# Reading an antibody interface on the CEMIP2 G8 domain

The binder covers a patch on the G8 domain of human cell surface hyaluronidase CEMIP2 where loops rich in glycine and charged residues meet largely hydrophobic strands.

Target sequence: RNWDPGQDSAKQVVIKEGDMLRLTSDATVHSIVIQDGGLLVFGDNKDGSRNITLRTHYILIQDGGALHIGAEKCRYKSKATITLYGKSDEGESMPTFGKKFIGVEAGGTLELHGARKASWTLLAR

Starting antibody Fv: VH: QVQLVQSGAEVKKPGASVKVSCKASGYTFTKYHMHWVRQAPGQGLEWMGYIDPDDGDTKYNEKFKGKATMTSDTSASTAYMELSSLRSDDTAVYYCARRREGQRVALAYWGQGTTVTVSS VL: DIVMTQSPSTLSASVGDRVTITCKASQSIMKYLAWYQQKPGKAPKLLISDATNLQSGVPSRFSGSGSGTEFTLTISSLQPDDFATYFCQQGYDGLRTFGQGTKLEIK

Predicted starting complex, target first:
Amino acid sequence: RNWDPGQDSAKQVVIKEGDMLRLTSDATVHSIVIQDGGLLVFGDNKDGSRNITLRTHYILIQDGGALHIGAEKCRYKSKATITLYGKSDEGESMPTFGKKFIGVEAGGTLELHGARKASWTLLAR
Amino acid sequence: QVQLVQSGAEVKKPGASVKVSCKASGYTFTKYHMHWVRQAPGQGLEWMGYIDPDDGDTKYNEKFKGKATMTSDTSASTAYMELSSLRSDDTAVYYCARRREGQRVALAYWGQGTTVTVSS
Amino acid sequence: DIVMTQSPSTLSASVGDRVTITCKASQSIMKYLAWYQQKPGKAPKLLISDATNLQSGVPSRFSGSGSGTEFTLTISSLQPDDFATYFCQQGYDGLRTFGQGTKLEIK
Repeated sequence: RNWDPGQDSAKQVVIKEGDMLRLTSDATVHSIVIQDGGLLVFGDNKDGSRNITLRTHYILIQDGGALHIGAEKCRYKSKATITLYGKSDEGESMPTFGKKFIGVEAGGTLELHGARKASWTLLAR
Repeated sequence: QVQLVQSGAEVKKPGASVKVSCKASGYTFTKYHMHWVRQAPGQGLEWMGYIDPDDGDTKYNEKFKGKATMTSDTSASTAYMELSSLRSDDTAVYYCARRREGQRVALAYWGQGTTVTVSS
Repeated sequence: DIVMTQSPSTLSASVGDRVTITCKASQSIMKYLAWYQQKPGKAPKLLISDATNLQSGVPSRFSGSGSGTEFTLTISSLQPDDFATYFCQQGYDGLRTFGQGTKLEIK
């Protein structure tokens, strides 16, 4: 379930029922859709020493899809960065969310549980 | 209304094979994985794996790799599970099951079960 | 692999009793646990999804709680129809793992 998509800015990633994708390294993709039954989890290491940056135009979490960074009873120790990129003249736009977003439709789940002293960095290019 | 209707009971000798069917209705067959679950007599439930009817992709519980083969026929809205090289400890009830929409883990729809008996 | 351990294996109780069944996971599965009821000769029936979400048509005397590694199913006032075998099941890692089951018998 470790997921290492690398750098592929043209790829739309669709996460479907049955799979839990665990992001383990820096990645660039075009876009991410988490469908009903899909799960995306940011990998952590035990000592909190590894930062993971995910670059994408958008993340769409549909009804039944979920994105987790840490959990309430197992909080995220490393730094996680989601960078939303793309030029305003790119052709793709979602009806409700526009071109660069993290969108959660009704029934989608987004959970972010950092350590109490954790800091977040979001970088756009 | 979602329904899963399985093929009838089978009696087989050791070394034979069997193919159990699960005909789905009441939903778009390719939208959901079809899961298979085994229950030996007097025992608990064991998840065997699933098939994605949309592209034929499968995931197996490691215990059943080489024993079970899962396939589907989208034109018939039917999933199949074949057991090869049958042994007496393959005697069990085999269920097909489908996940509830909007929920990751819950198997909400179950076939009636197919009893496979392997005896000499 | 994620191992699910239920306790007790057998539980004897009387109508009207409050009963609790526990399921433990070998690692965190967050909320991704379901509970099933099974009667002899029948397919399992889904009771609870995502640890706490009672399914439509399931009596309100059933409830689920827990997250992470420890989960409970509670029946607040046992009815004759509730004597059955109960299973938990995890689905966090894209696999499915059932607990070994808890048989609930009349005392």

All structures and binding outcomes here are computed predictions, with no experimental measurement behind them.

Numbering runs sequentially along each chain and follows no antibody scheme. Binder residues carry the label VH or VL, and unlabelled residues belong to the target. Each step alters the best design so far, called the reference, and is compared with it. Because substitutions come in groups, explanations of outcomes are inferences.

## Step 1: VH Y32K + P53L + E101K

Are these substitutions predicted to harm or help the complex?

Result: They help, and the variant becomes the reference.

In CDR-H3, VH Glu101 only grazed Asp36, whereas VH Lys101 rests against Asp63. A positive side chain plausibly suits these acidic loops better than a negative one. VH Lys32 brushes Glu17, VH Leu53 makes no lasting contact, and VH Arg104 gains packing against Gly37.

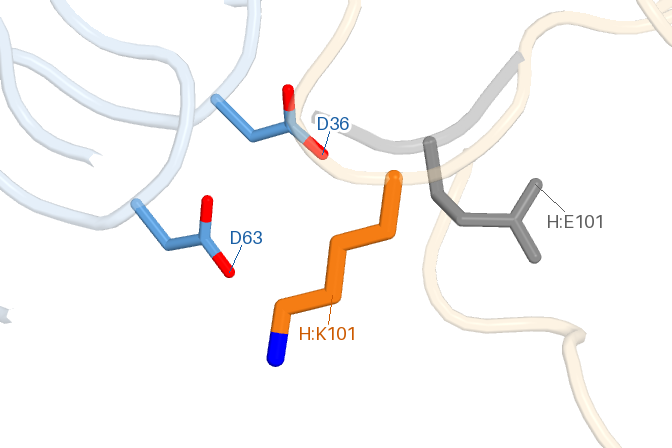
VH E101K beside Asp36 and Asp63, with the old side chain gray, the new one orange and target residues blue. Only one of the repeated predictions is pictured each time, with dashes for its possible hydrogen bonds; the text goes by what most predictions agree on, which may be fewer bonds.

## Step 2: VH H33V + R99L + VL Y92Q

Is this variant expected to keep, gain or lose binding?

Result: It is likely to lose a great deal. The reference stays.

VH Arg99 formed salt bridges with Glu17 and Asp36; uncharged leucine merely lies against Glu17, as does VH Val33. VL Gln92 gives up the tyrosine's packing on Met20 and Leu39. The binder shifts, probably because charged and hydrophobic contacts are lost together.

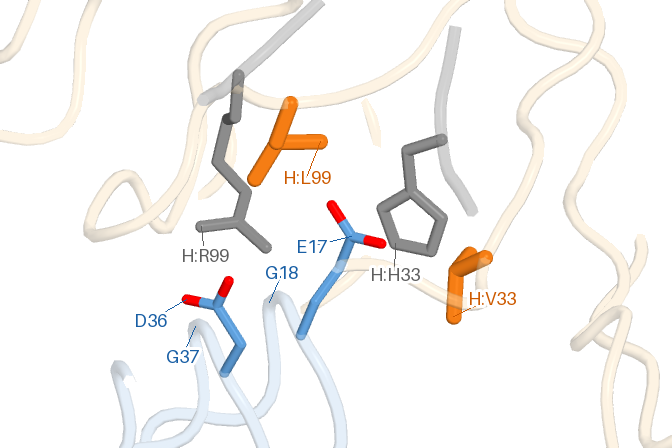
VH R99L and H33V near Glu17 and Asp36.

## Step 3: VH R99G + G102H + R104M

True or false: these substitutions change predicted binding very little.

Result: True. The reference is retained.

VH Gly99 loses both salt bridges. However, VH His102 keeps the backbone hydrogen bond to Asp36 and adds a hydrogen bond to Asp63, while VH Met104 settles against Met20 and Gly37. These contacts may offset the loss of both arginines.

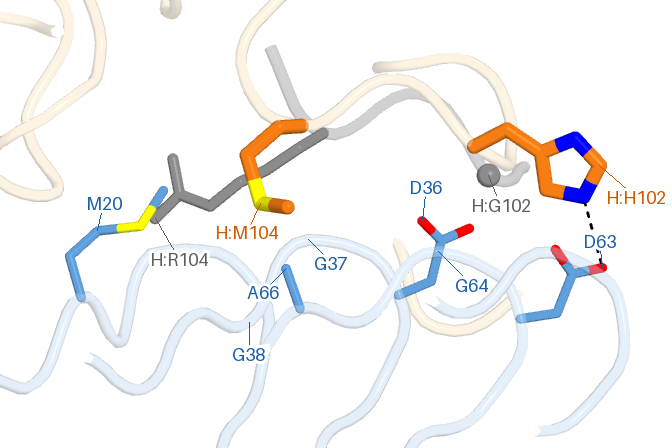
VH R104M and G102H among Met20, Asp36, Gly37 and Asp63.

## Step 4: VH K101N + G102N + R104N

In which direction do three asparagines push predicted binding?

Result: Sharply downward, so they are dropped.

In the reference, these positions contact Asp63, Asp36, Gly37 and Leu39. Asparagine lacks the reach and charge of lysine or arginine, and the flexibility of glycine. Any of this could matter, but the variant cannot be placed reliably on the target, so its contacts are unknown.

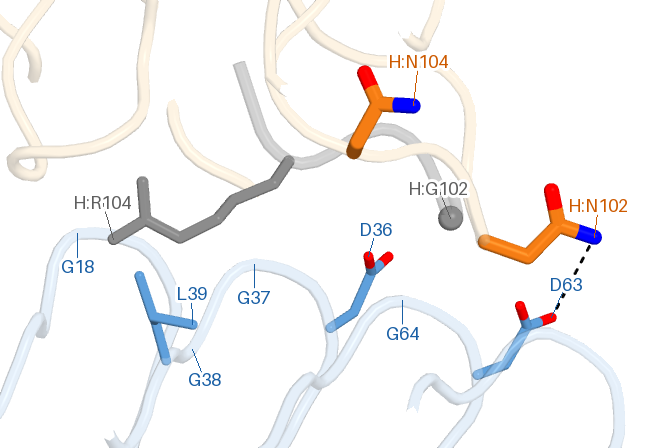
VH G102N and R104N with Asp36, Gly37, Leu39 and Asp63.

## Step 5: VH R99L + VL Q27Y + M30S

How would you describe the impact on modelled binding?

Result: Negative, most likely. The reference stands.

VH Leu99 again forfeits the salt bridges to Glu17 and Asp36. Small VL Ser30 loses the methionine's contact with His68, and in the shifted complex VL Tyr32 also leaves His68. VL Tyr27 finds no steady partner. A new salt bridge from VH Lys32 to Glu17 apparently cannot compensate.

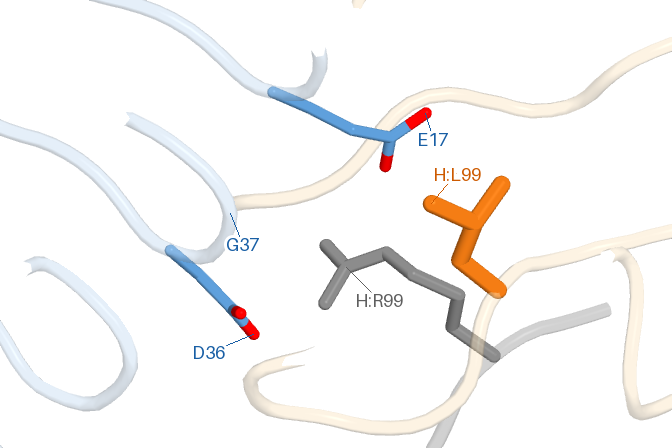
VH R99L beside Glu17, Asp36 and Gly37.

## Step 6: VH H33P + K101R + VL Y92F

What is the predicted binding outcome?

Result: Probably a reduction, and the variant is set aside.

VH Arg101 pairs with Asp63, VL Phe92 adds Val41 to its hydrophobic contacts, and VH Pro33 still meets Glu17. The cost may lie elsewhere, since VH Arg104 lets go of Gray37 and Leu39. Proline could also strain CDR-H1.

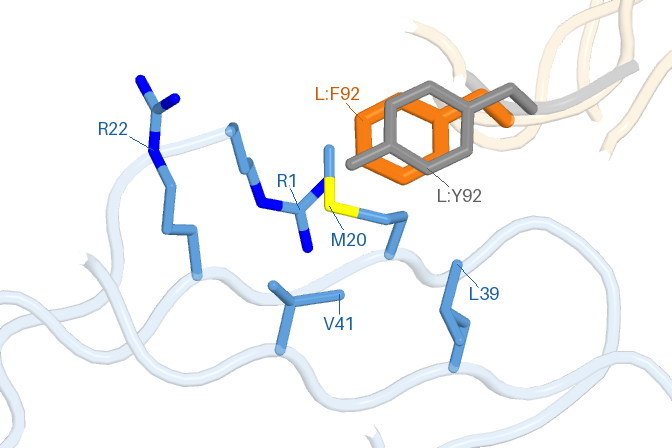
VL Y92F with Met20, Leu39 and Val41.

## Step 7: VH H33A + L53P + VL D93G

Is this combination harmful or helpful to the modelled complex?

Result: Neither; it is roughly neutral and is not carried forward.

VH Ala33 still lies against Glu17, suggesting that the histidine ring is dispensable. VH position 53 has no stable contact with either residue. VL Gly93 gains a backbone-to-backbone hydrogen bond with Arg1, without evident net benefit.

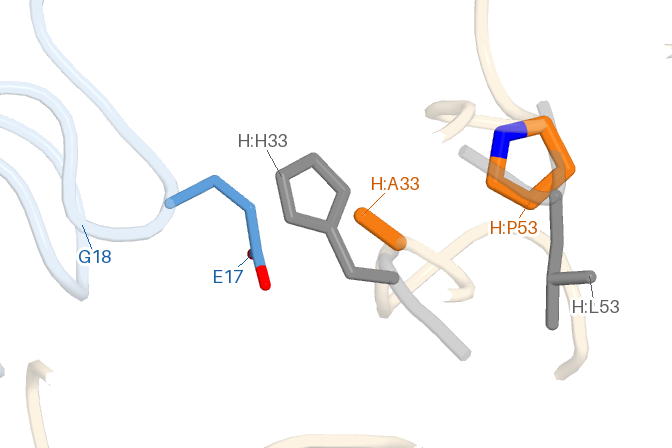
VH H33A and L53P, shown with Glu17 and Gly18.

## Step 8: VH H33A + VL I29V + M30L

Should we expect this variant to keep, gain or lose binding?

Result: It is likely to keep it. The reference is unchanged.

VL Leu30 covers His68 as the similarly hydrophobic methionine did, and VL Val29 stays out of contact. VH Ala33 now only skims Glu17. VH Arg99 loosens on Asp36, perhaps balanced by a new hydrogen bond from VH Tyr50 to the Glu17 backbone.

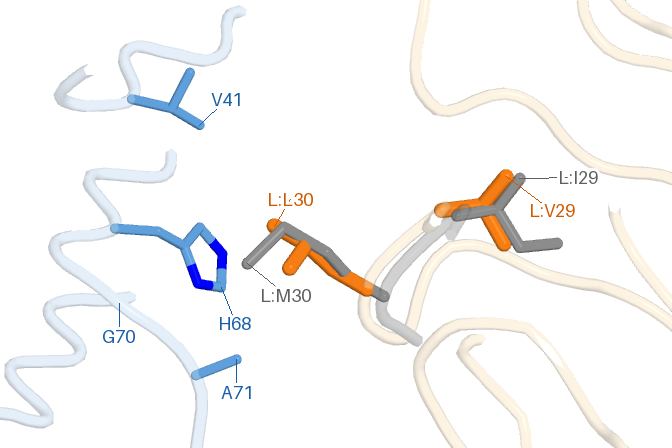
VL M30L and I29V near Val41, His68 and Ala71.

## Step 9: VH H33R + K101N + VL Y32H

True or false: predicted binding stays close to that of the reference.

Result: False; it deteriorates, and the reference remains.

VH Arg33 gains a salt bridge to Asp19, and VH Asn101 contacts Asp36 in place of Asp63. VL His32 loses the tyrosine's hydrogen bond and packing with His68. As the binder shifts, VL Met30 leaves His68 and VL Tyr92 leaves Leu39, so losses on the strands seem to outweigh gains on the loops.

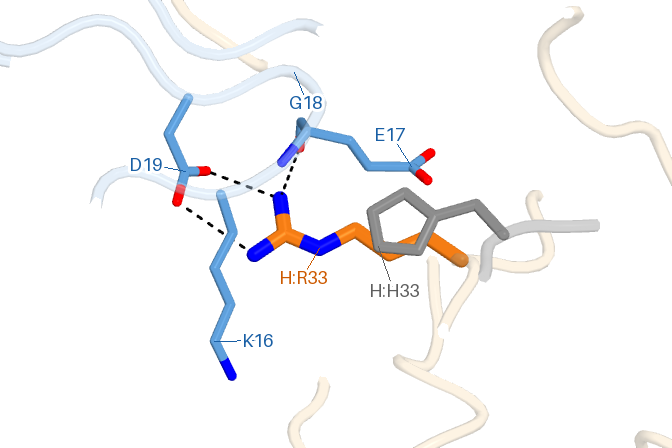
VH H33R beside the loop from Lys16 to Asp19.

## Step 10: VH R99Y + VL K31L + D93E

Which way does this set move modelled binding?

Result: Far downward. It is discarded.

VH Tyr99 touches Glu17 but has no charge to pair with it or with Asp36. VL Leu31 trades a salt bridge to Glu111 for packing against Ala71. VL Glu93 does pair with Arg22, yet the binder moves and CDR-H3 also loses contacts with Gly37 and Asp63, a likely source of the decline.

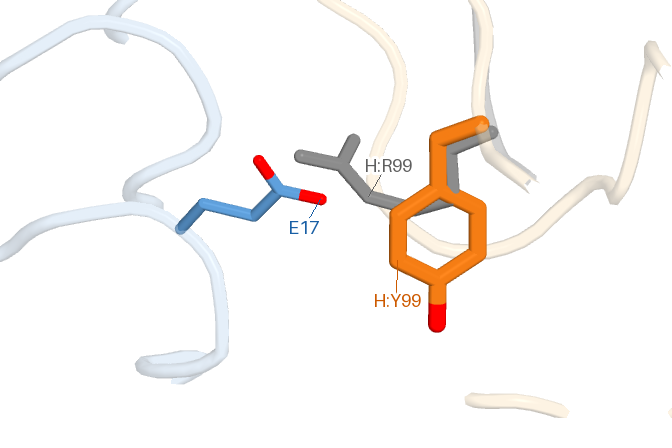
VH R99Y near Glu17, with the old binder superimposed on the new pose.

## Step 11: VH K32Y + H33N + VL M30L

What impact should these substitutions have on predicted binding?

Result: Positive, most likely. This is the new reference.

VH Asn33 keeps the packing against Glu17 and adds a hydrogen bond, its amide being a good donor for a carboxylate. That is a plausible source of the gain, though it is not tested alone. The restored VH Tyr32 makes no steady contact, VL Leu30 stays on His68, and VH Lys101 loses packing against Asp63.

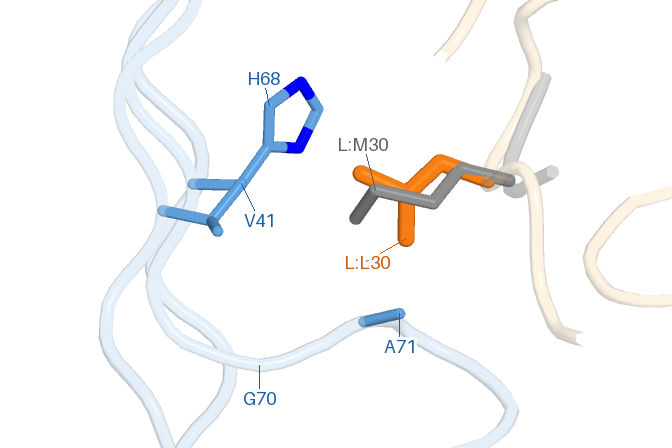
VL M30L with Val41, His68 and Ala71.

## Step 12: VH L53P + VL R96Y

What binding outcome is expected from this pair?

Result: A slight improvement, and both substitutions join the reference.

Neither new residue holds the target, and VL Tyr96 gives up the arginine's salt bridge to Glu17. VH Asn33 now bonds with Glu17 through backbone groups, while VH Lys101 loses a salt bridge to Asp63. The contacts do not clearly explain the small gain.

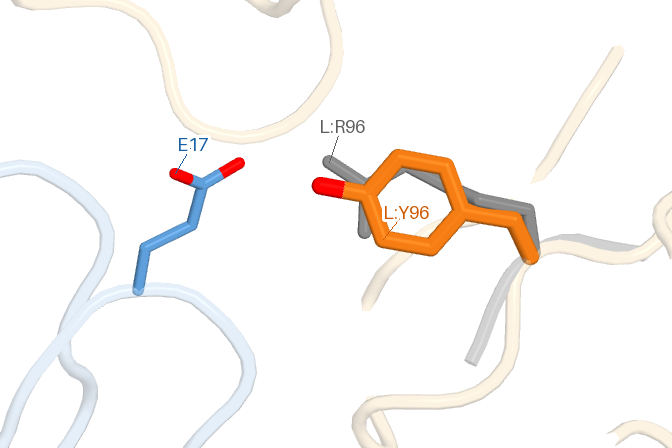
VL R96Y near Glu17.

## Step 13: VH R99Y + K101T

Is this pair predicted to be harmful or helpful?

Result: Very harmful. The reference is kept.

Two positive charges disappear beside the acidic loops. VH Lys101 only brushed Asp36 and Asp63, so the loss of VH Arg99, which bridged Glu17 and Asp36, is the stronger suspect. No dependable bound arrangement emerges to confirm this.

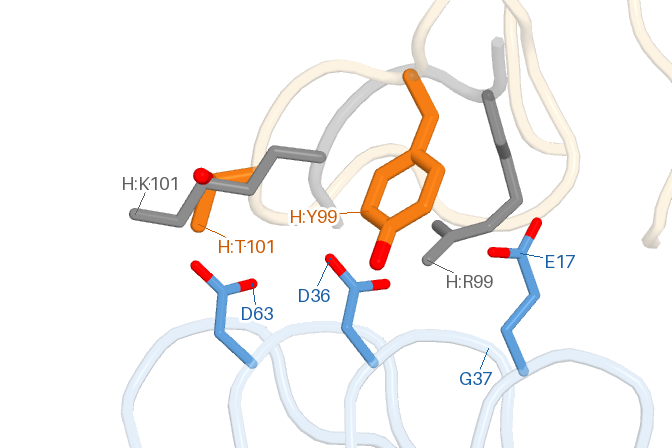
VH R99Y and K101T with Glu17, Asp36 and Asp63.

## Step 14: VH N33A + VL N53T + Y96R

Would you expect binding to be kept, gained or lost?

Result: A little is likely to be lost, so the reference holds.

VH Ala33 scarcely reaches Glu17, losing the asparagine's hydrogen bonds and packing. VL Arg96 returns without its earlier salt bridge, and VL Thr53 lies off the interface. New salt bridges from VH Asp57 to Lys16 and VH Lys101 to Asp63 may soften the loss.

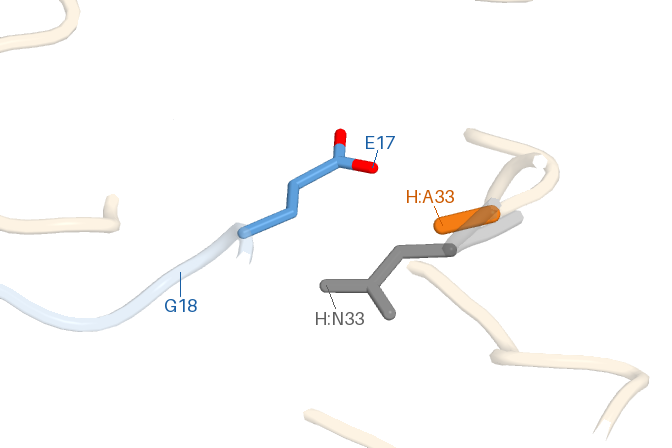
VH N33A beside Glu17 and Gly18.

## Step 15: VH Q103G + R104H + VL Y92L

True or false: this set makes little difference to computed binding.

Result: False; it deteriorates greatly, and the set is dropped.

VH Arg104 hydrogen-bonded to the backbones of Asp19 and Gly37 and lay against Leu39; the shorter histidine turns to Gly64 and Ala66. VL Leu92 only grazes Met20 and Leu39, suggesting that hydrophobicity cannot replace a ring's reach. VH position 103 remains marginal.

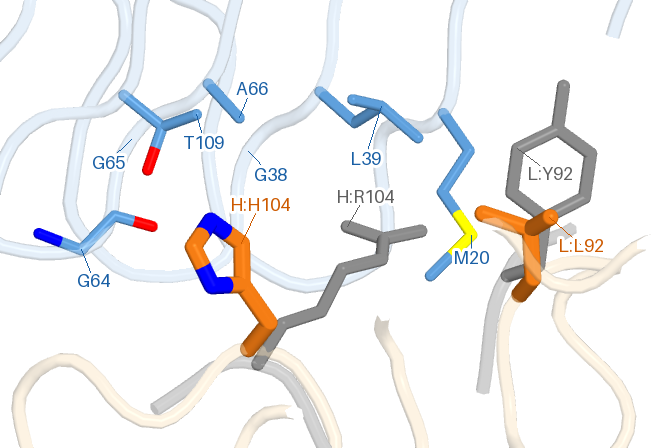
VH R104H and VL Y92L among Met20, Leu39, Gly64 and Ala66.

## Step 16: VH K101R + VL Y92F + D93T

Where do these substitutions push predicted binding?

Result: Nowhere; it stays put, as does the reference.

VL Phe92 covers Met20, Leu39 and Val41, so the tyrosine hydroxyl appears unnecessary. VH Arg101 pairs with Asp63, and VL Thr93 leans on Met20. The first two substitutions also appeared in step 6, which casts suspicion on VH Pro33 there, although the backgrounds differ.

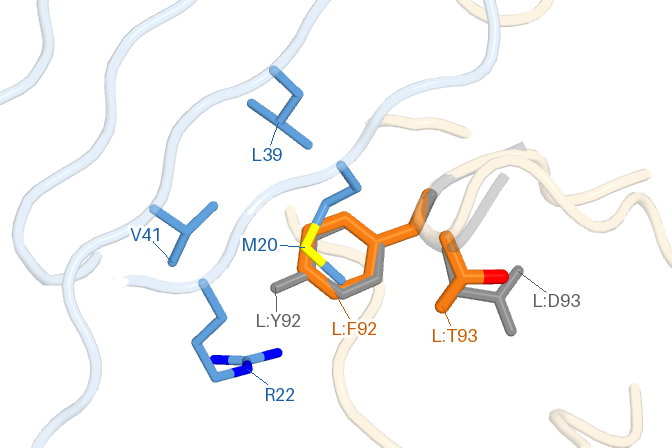
VL Y92F and D93T with Met20, Arg22, Leu39 and Val41.

## Step 17: VH H35Y + D55E + R99N

How would you rate the effect on modelled binding?

Result: Strongly negative, most likely. The reference stays.

VH His35 hydrogen-bonded to Glu17, VH Asp55 paired with Lys16, and VH Arg99 bridged Glu17 and Asp36. Glutamate preserves its position's charge, but tyrosine adds bulk and asparagine removes a positive charge, potentially disturbing two partners of Glu17 at once. The variant's placement is too uncertain to show new contacts.

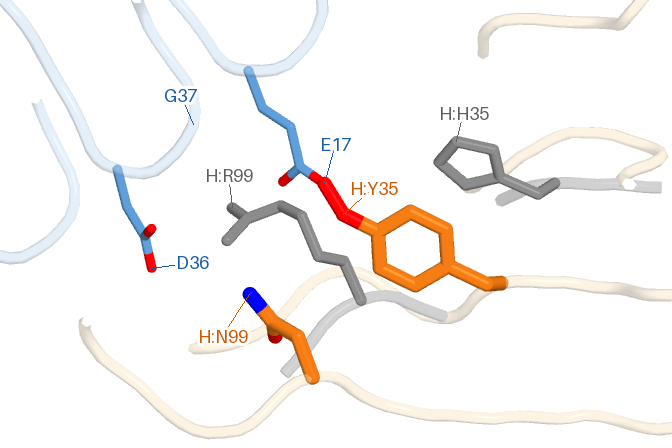
VH R99N and H35Y near Glu17, Asp36 and Gly37.

## Step 18: VL L30A + Y32Q

What is the expected outcome for binding?

Result: A reduction, so neither substitution is kept.

VL Leu30 and VL Tyr32 both lay against His68, with the tyrosine also hydrogen-bonding to it and touching Leu39. Neither smaller replacement holds a contact, and VL Tyr92 slips off Met20. As in step 9, uncovering the strands appears costly.

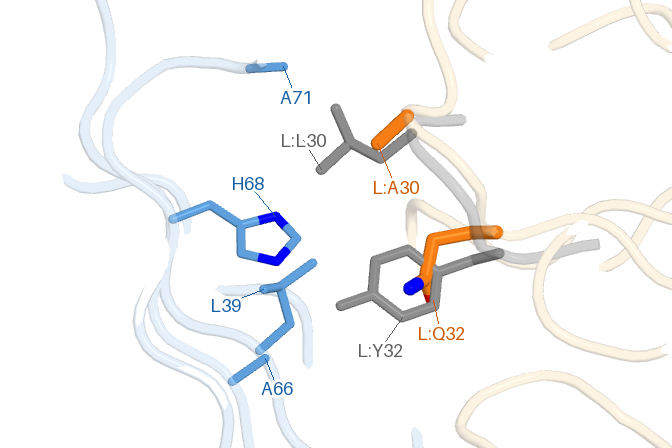
VL Y32Q and L30A with Leu39, Ala66, His68 and Ala71.

## The final design

The best design comes from step 12 and is predicted to bind far better than the start, with moderate confidence in its modelled interface. Its net substitutions are VH H33N + E101K + VL M30L + R96Y.

Final sequence: VH: QVQLVQSGAEVKKPGASVKVSCKASGYTFTKYNMHWVRQAPGQGLEWMGYIDPDDGDTKYNEKFKGKATMTSDTSASTAYMELSSLRSDDTAVYYCARRRKGQRVALAYWGQGTTVTVSS VL: DIVMTQSPSTLSASVGDRVTITCKASQSILKYLAWYQQKPGKAPKLLISDATNLQSGVPSRFSGSGSGTEFTLTISSLQPDDFATYFCQQGYDGLYTFGQGTKLEIK

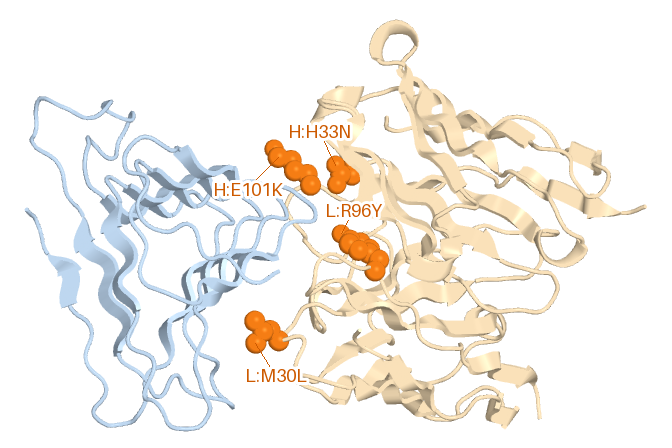
The whole final complex, with the target pale blue, the binder pale orange and side chains that differ from the start as orange spheres.

## What this target wants from a binder

On the loops, the predictions favor positive charge and hydrogen-bond donors facing the acids: VH Arg99 between Glu17 and Asp36, VH Asn33 and VH His35 at Glu17, and lysine or arginine at VH position 101 near Asp63. VH Arg104 reaches the Asp19 and Gly37 backbones, the VH Gly102 backbone bonds to Asp36, and VH Asp52 and VH Asp55 pair with Lys16.

On the strands, they favor hydrophobic and aromatic cover: leucine or methionine at VL position 30 on His68, VL Tyr32 on His68 and Leu39, and tyrosine or phenylalanine at VL position 92 over Met20 and Leu39.

They disfavor shrinking these VL side chains or stripping positive charge from CDR-H3. Replacing VH Arg99 or VH Arg104 was tolerated only once, alongside new contacts from that loop. An extra salt bridge elsewhere did not rescue variants that gave up these central contacts.